Client: The target is a STAS/SEC14 domain-containing protein from Hymenobacter: MLDNPALLILGSTPALSVYYDAENQWLYADWQGAYKAGTAHRSAQLLVQCLQSYPCQKLLNSTLQVTSSWNGKEKWAGETLFPLLASFGIRYIACVYSKQWPARHSLDVAMEYTTQPFIVSFDDLATAYSWLQQTG

The starting antibody Fv is: VH: EVQLVESGGGLVQPGGSLRLSCAASGFTLRRNAIHWVRQAPGKGLEWVAKIYPGSGGTYYADSVKGRFTISADTSKNTAYLQMNSLRAEDTAVYYCSRTDLRDVDLALDYWGQGTLVTVSS VL: DIQMTQSPSSLSASVGDRVTITCRASQDDEIVVAWYQQKPGKAPKLLIYSDDDLASGVPSRFSGSRSGTDFTLTISSLQPEDFATYYCQQAWDSAPYTFGQGTKVEIK

How does it sit?

Consultant: Every structure and outcome here is a model's prediction, and none is measured. H: and L: mark the heavy and light chains, unprefixed residues are the target's, and numbering runs sequentially along each chain.

The site is largely helical. CDR-H3 lies against H41 to V48, L84 and F88, while CDR-H2 follows E79 to A86 and reaches Q116. CDR-L1 meets the Y35 to G38 loop, and CDR-L3 contacts A40, H41 and residues from K73 to T80. Each mutant is compared with the template, the best design so far.

Client: What does H:L101I + H:V104A + H:D105N + L:D29E do?

Consultant: It ranks far lower, and the model cannot place it reliably. In the template, H:L101 rests on L84 and F88, and H:V104 on H41, A44, Q45 and V48. Reshaping one and shrinking the other may loosen this hydrophobic fit, though no replacement is isolated.

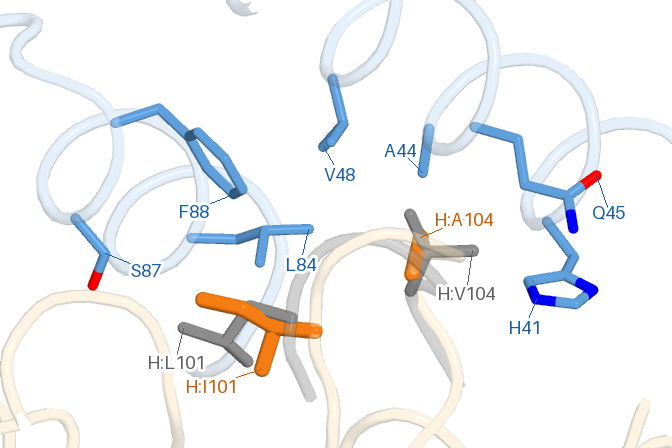
H:V104A and H:L101I near V48, L84 and F88, with old side chains gray, new ones orange and target residues blue. Here and below, any dashes link polar atoms that lie close in one sampled model; the text follows the consensus of the predictions, so the two can differ.

Client: And H:V104L alone?

Consultant: Predicted binding is much weaker, with no dependable pose. Leucine is still hydrophobic but longer, so the space against A44, Q45 and V48 probably suits valine's compact shape.

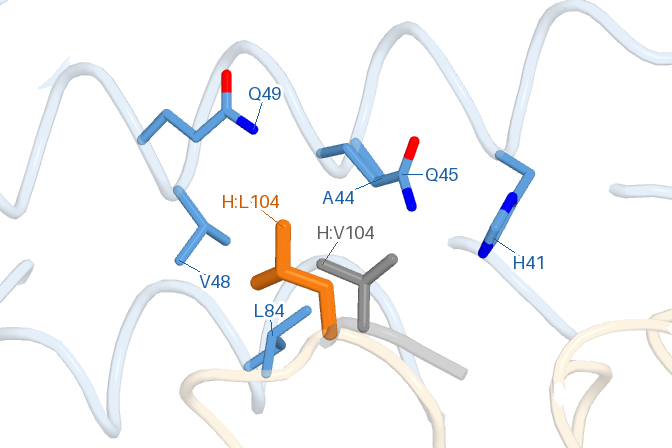
H:V104L beside A44, Q45 and V48.

Client: What about H:Y52F + H:R102A + L:D29N + L:E30L?

Consultant: The calculation strongly disfavors it and settles on no pose. Leucine cannot make L:E30's side-chain hydrogen bonds to Y35 and the G38 backbone, and alanine lacks H:R102's reach toward F88. Either could contribute.

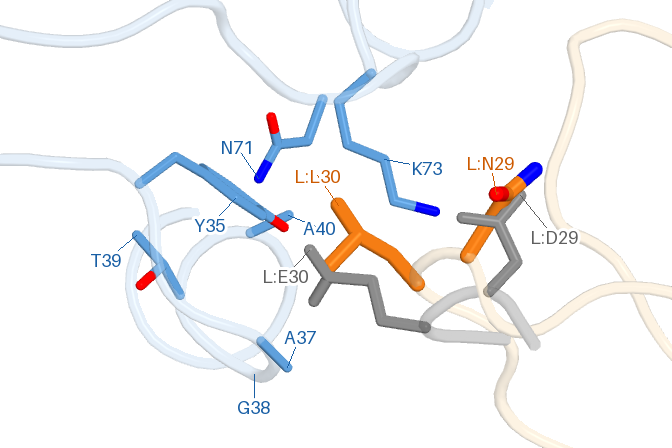
L:E30L and L:D29N overlaid on the template's pose near Y35, G38 and K73.

Client: H:R31E + L:S50K + L:S94G + L:A95V?

Consultant: The modelled interaction gets far weaker, and the placement is uncertain. Glutamate cannot donate H:R31's hydrogen bond to the S87 backbone. L:S94 and L:A95 both meet K75, so that loop may be disturbed too.

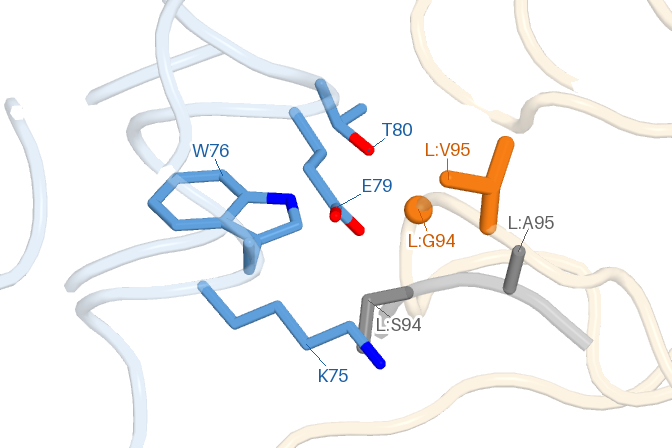
L:S94G and L:A95V near K75 and W76.

Client: How does L:E30D fare?

Consultant: It ranks about level, so the template stays. The shorter acid keeps the hydrogen bonds to Y35, G38 and K73, suggesting that either carboxylate fits.

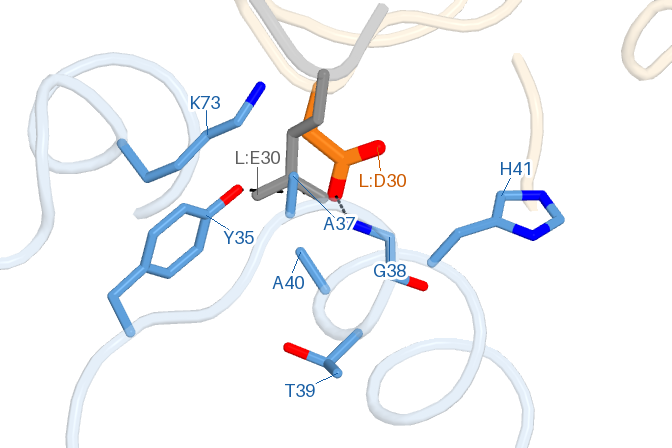
L:E30D beside Y35, G38 and K73.

Client: And H:G54F + H:V104S + L:E30S + L:D93M?

Consultant: This ranks much lower, without a trustworthy pose. It removes the valine facing V48, the acid at Y35 and L:D93's salt bridge to K73, while adding bulk to CDR-H2. Their effects cannot be separated.

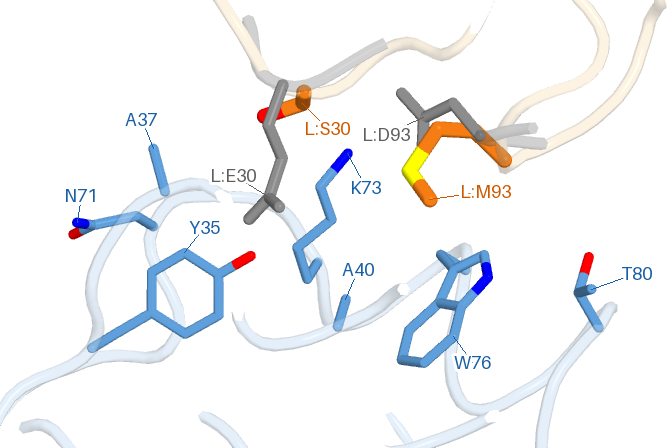
L:E30S and L:D93M overlaid on the template's pose near Y35, K73 and T80.

Client: What about H:R31N + L:E30D + L:A95P + L:Y97E?

Consultant: Predicted binding is far weaker, and the pose is unresolved. L:E30D is neutral alone, which points to the others. Proline has no backbone NH and could upset L:A95's hydrogen bond to K75, while asparagine may fall short of S87.

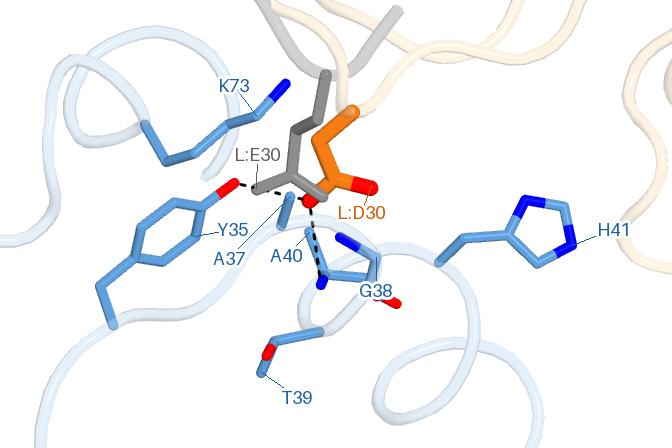
L:E30D near Y35, A37 and G38.

Client: H:R31K by itself?

Consultant: The rank is essentially unchanged. Lysine still lies against F88, although the S87 hydrogen bond disappears and L:W92 loses touch with A40. That bond seems dispensable. The template keeps arginine.

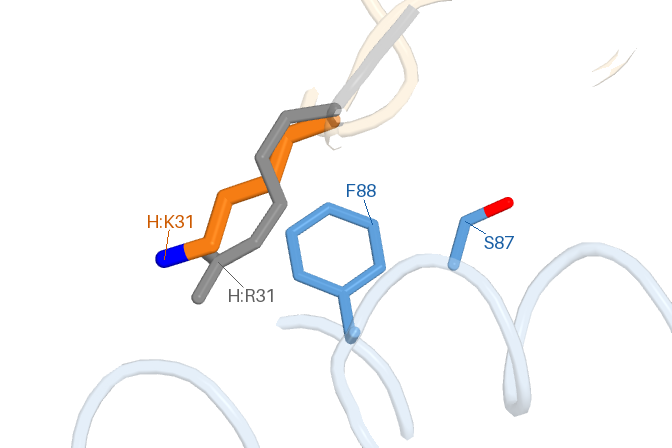
H:R31K beside S87 and F88.

Client: And H:Y52I + H:G54N + H:V104Q + L:D93Q?

Consultant: It is heavily disfavored, with no reliable placement. The ring against P83 goes, as does the charge paired with K73. Glutamine is also longer and more polar than H:V104, plausibly a poor match for A44 and V48.

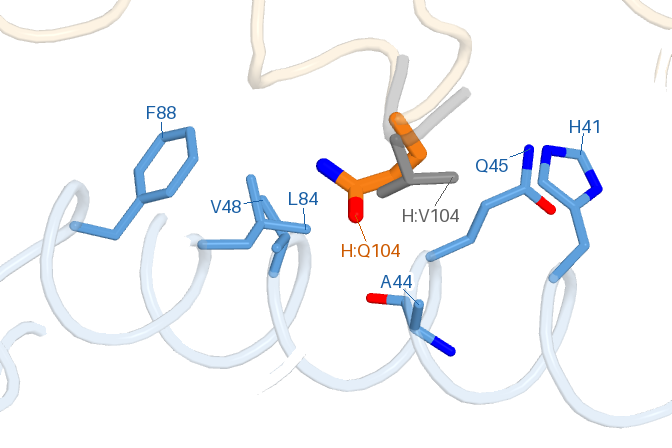
H:V104Q near A44, Q45 and V48.

Client: What does H:Y52L + H:D105R + L:S50I + L:A95G give?

Consultant: A much weaker modelled interaction and an uncertain pose. Leucine lacks the flat face H:Y52 offers P83, and arginine reverses a charge near H41. Both are possible causes, but neither is isolated.

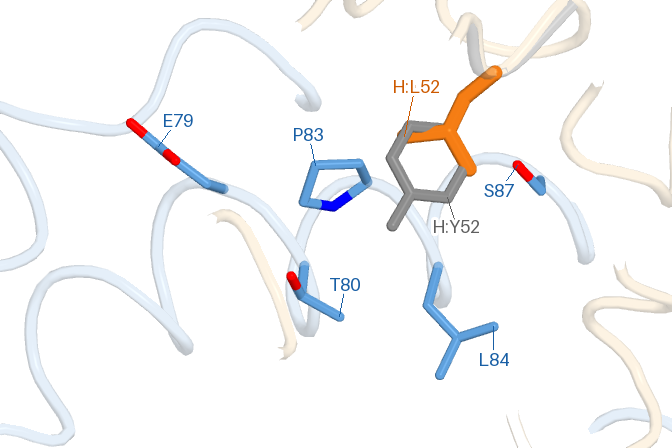
H:Y52L overlaid on the template's pose near P83 and L84.

Client: H:Y59H + L:E30Y + L:S50P + L:Y97F?

Consultant: The mutant ranks far below the template and finds no convincing position. Histidine may not reach the E79 backbone as H:Y59 does, and tyrosine could crowd the loop that holds L:E30.

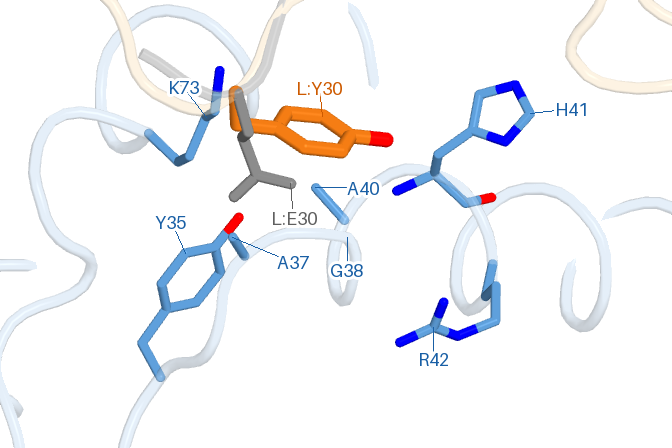
L:E30Y overlaid on the template's pose near Y35, A37 and G38.

Client: And H:Y52R + H:Y59F + H:L106E + L:A95R?

Consultant: The calculation disfavors it sharply, leaving the pose in doubt. Phenylalanine lacks the hydroxyl for bonding to E79. Charges also replace the ring at P83, a leucine grazing T80 and an alanine beside positively charged K75. Any of these might hurt.

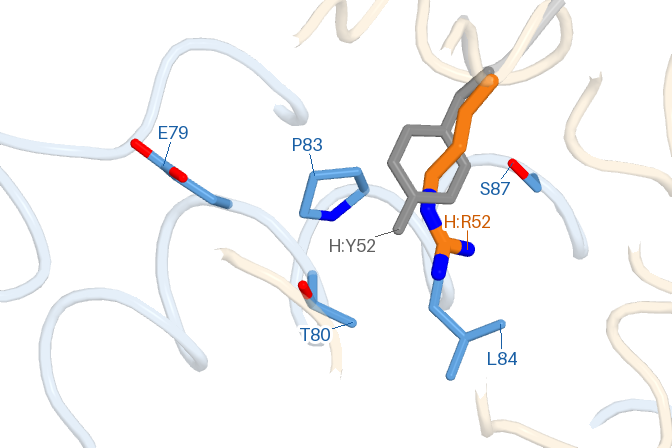
H:Y52R overlaid on the template's pose near E79 and P83.

Client: What about H:Y52F + H:S55V + H:D103N + L:D93G?

Consultant: Predicted binding is stronger, and this becomes the template. H:F52 keeps a ring on P83. H:V55 offers A86 a nonpolar surface but loses the Q116 contacts, and H:N103 just brushes Q45. L:G93 retains the backbone hydrogen bond to T80, while L:D29 takes over the K73 salt bridge. The credit belongs to the set.

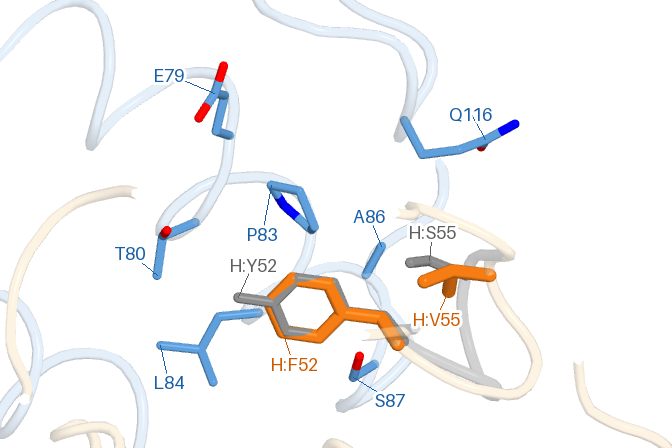
H:Y52F and H:S55V near P83, A86 and Q116.

Client: On that template, H:R30S + H:G57I + H:D105E + L:E30D?

Consultant: It ranks higher, and all four carry forward. H:I57 rests against P83 and Q116, where glycine had no steady contact, a plausible source of the gain. H:S30 grazes S87, and H:E105 grazes T80 instead of H41. L:D30 keeps the Y35 and G38 hydrogen bonds and trades one to the H41 backbone for one to A40's.

Elsewhere, H:L106 settles against H41 as L:V32 leaves it, and L:D29 holds K73 by a backbone hydrogen bond instead of the salt bridge.

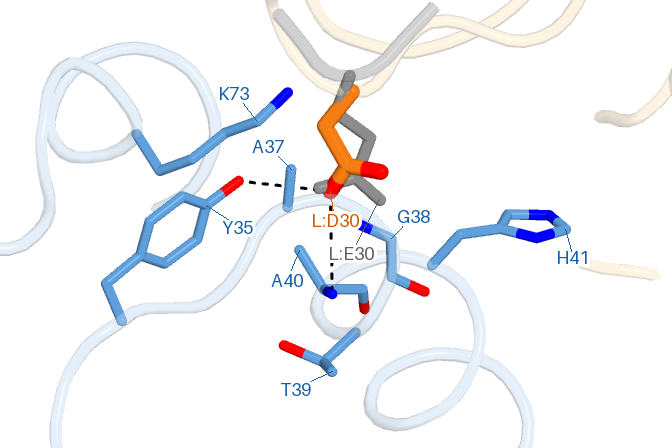
L:E30D near Y35, G38, A40 and H41.

Client: What if L:D30E reverses that last replacement?

Consultant: Predicted binding hardly moves, so aspartate stays. Glutamate keeps the Y35 and G38 bonds, loses the one to A40, and makes a backbone bond to K73 as L:D29 loses its own. The previous gain therefore probably comes from the heavy chain.

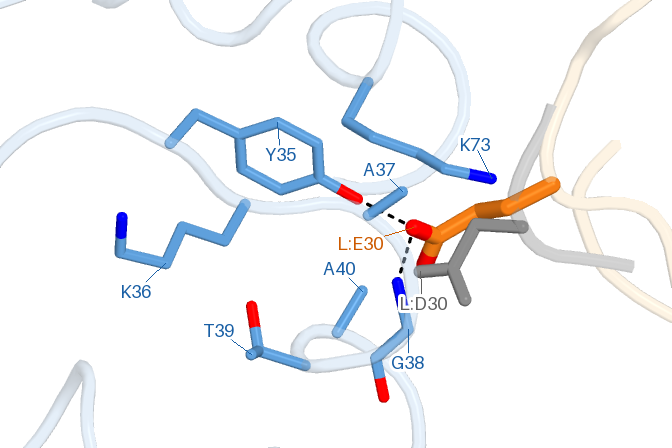
L:D30E beside Y35, G38 and K73.

Client: And H:L106S?

Consultant: The modelled interaction gets weaker, so leucine stays. Serine gives up the contact with H41. New hydrogen bonds, from H:E105 to H41 and from L:S94 to the W76 backbone, apparently do not repay the lost nonpolar cover.

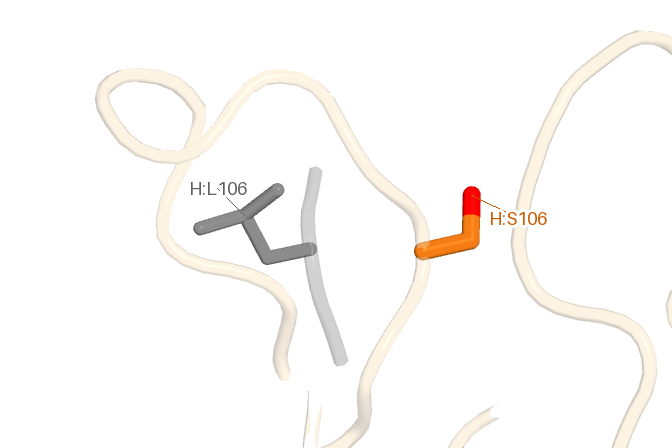
H:L106S, with the old binder overlaid on the new pose and no target residue close enough to draw.

Client: What about L:V32L?

Consultant: The calculation favors it, and it is kept. Valine has no steady target contact in the template, whereas leucine reaches H41. As the only replacement, it earns the credit, probably by covering more of that ring.

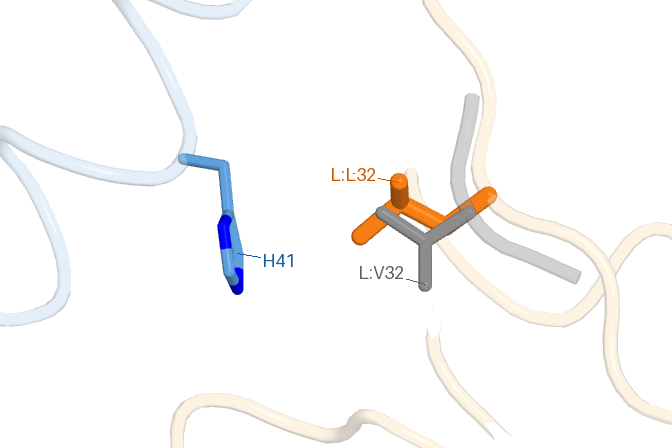
L:V32L beside H41.

Client: Which design is best overall?

Consultant: This last one, which ranks far above the start and has a confidently predicted interface. It carries H:R30S + H:Y52F + H:S55V + H:G57I + H:D103N + H:D105E + L:E30D + L:V32L + L:D93G.

Its sequence is: VH: EVQLVESGGGLVQPGGSLRLSCAASGFTLSRNAIHWVRQAPGKGLEWVAKIFPGVGITYYADSVKGRFTISADTSKNTAYLQMNSLRAEDTAVYYCSRTDLRNVELALDYWGQGTLVTVSS VL: DIQMTQSPSSLSASVGDRVTITCRASQDDDILVAWYQQKPGKAPKLLIYSDDDLASGVPSRFSGSRSGTDFTLTISSLQPEDFATYYCQQAWGSAPYTFGQGTKVEIK

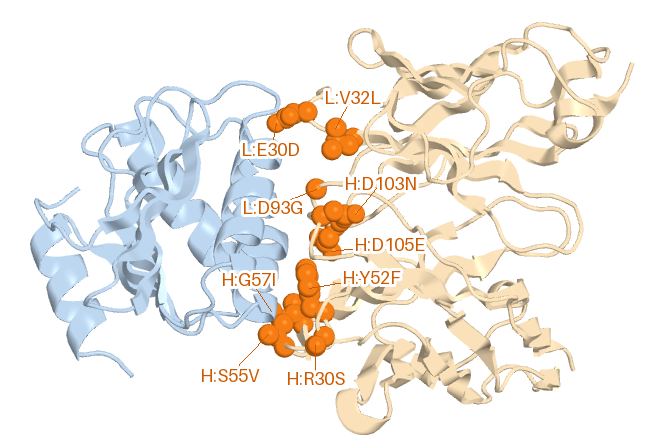
The final complex, with the target pale blue, the binder pale orange and side chains that differ from the start as orange spheres.

Client: So what does this target want from a binder?

Consultant: The predictions favor nonpolar side chains sized to fit its helices. Single replacements give the clearest evidence: leucines at H:106 and L:32 around H41, and valine at H:104 against A44, Q45 and V48. Either acid serves at L:30 for Y35 and G38, and arginine or lysine at H:31 for F88.

Combined mutants suggest, less firmly, an aromatic ring at H:52 and branched hydrophobic residues at H:55 and H:57, covering P83, A86 and Q116. H:L101 on L84 and F88, H:Y59 at E79, L:W92 at H41 and W76, and CDR-L3's backbone bonds to K75 and T80 persist, though their individual worth is untested. A salt bridge to K73 appears optional.

The predictions argue against enlarging H:V104 or putting a small polar residue at H:106. Every mutant that drops the acid at L:30 or the ring at H:52 also ranks far lower, though always with other replacements alongside.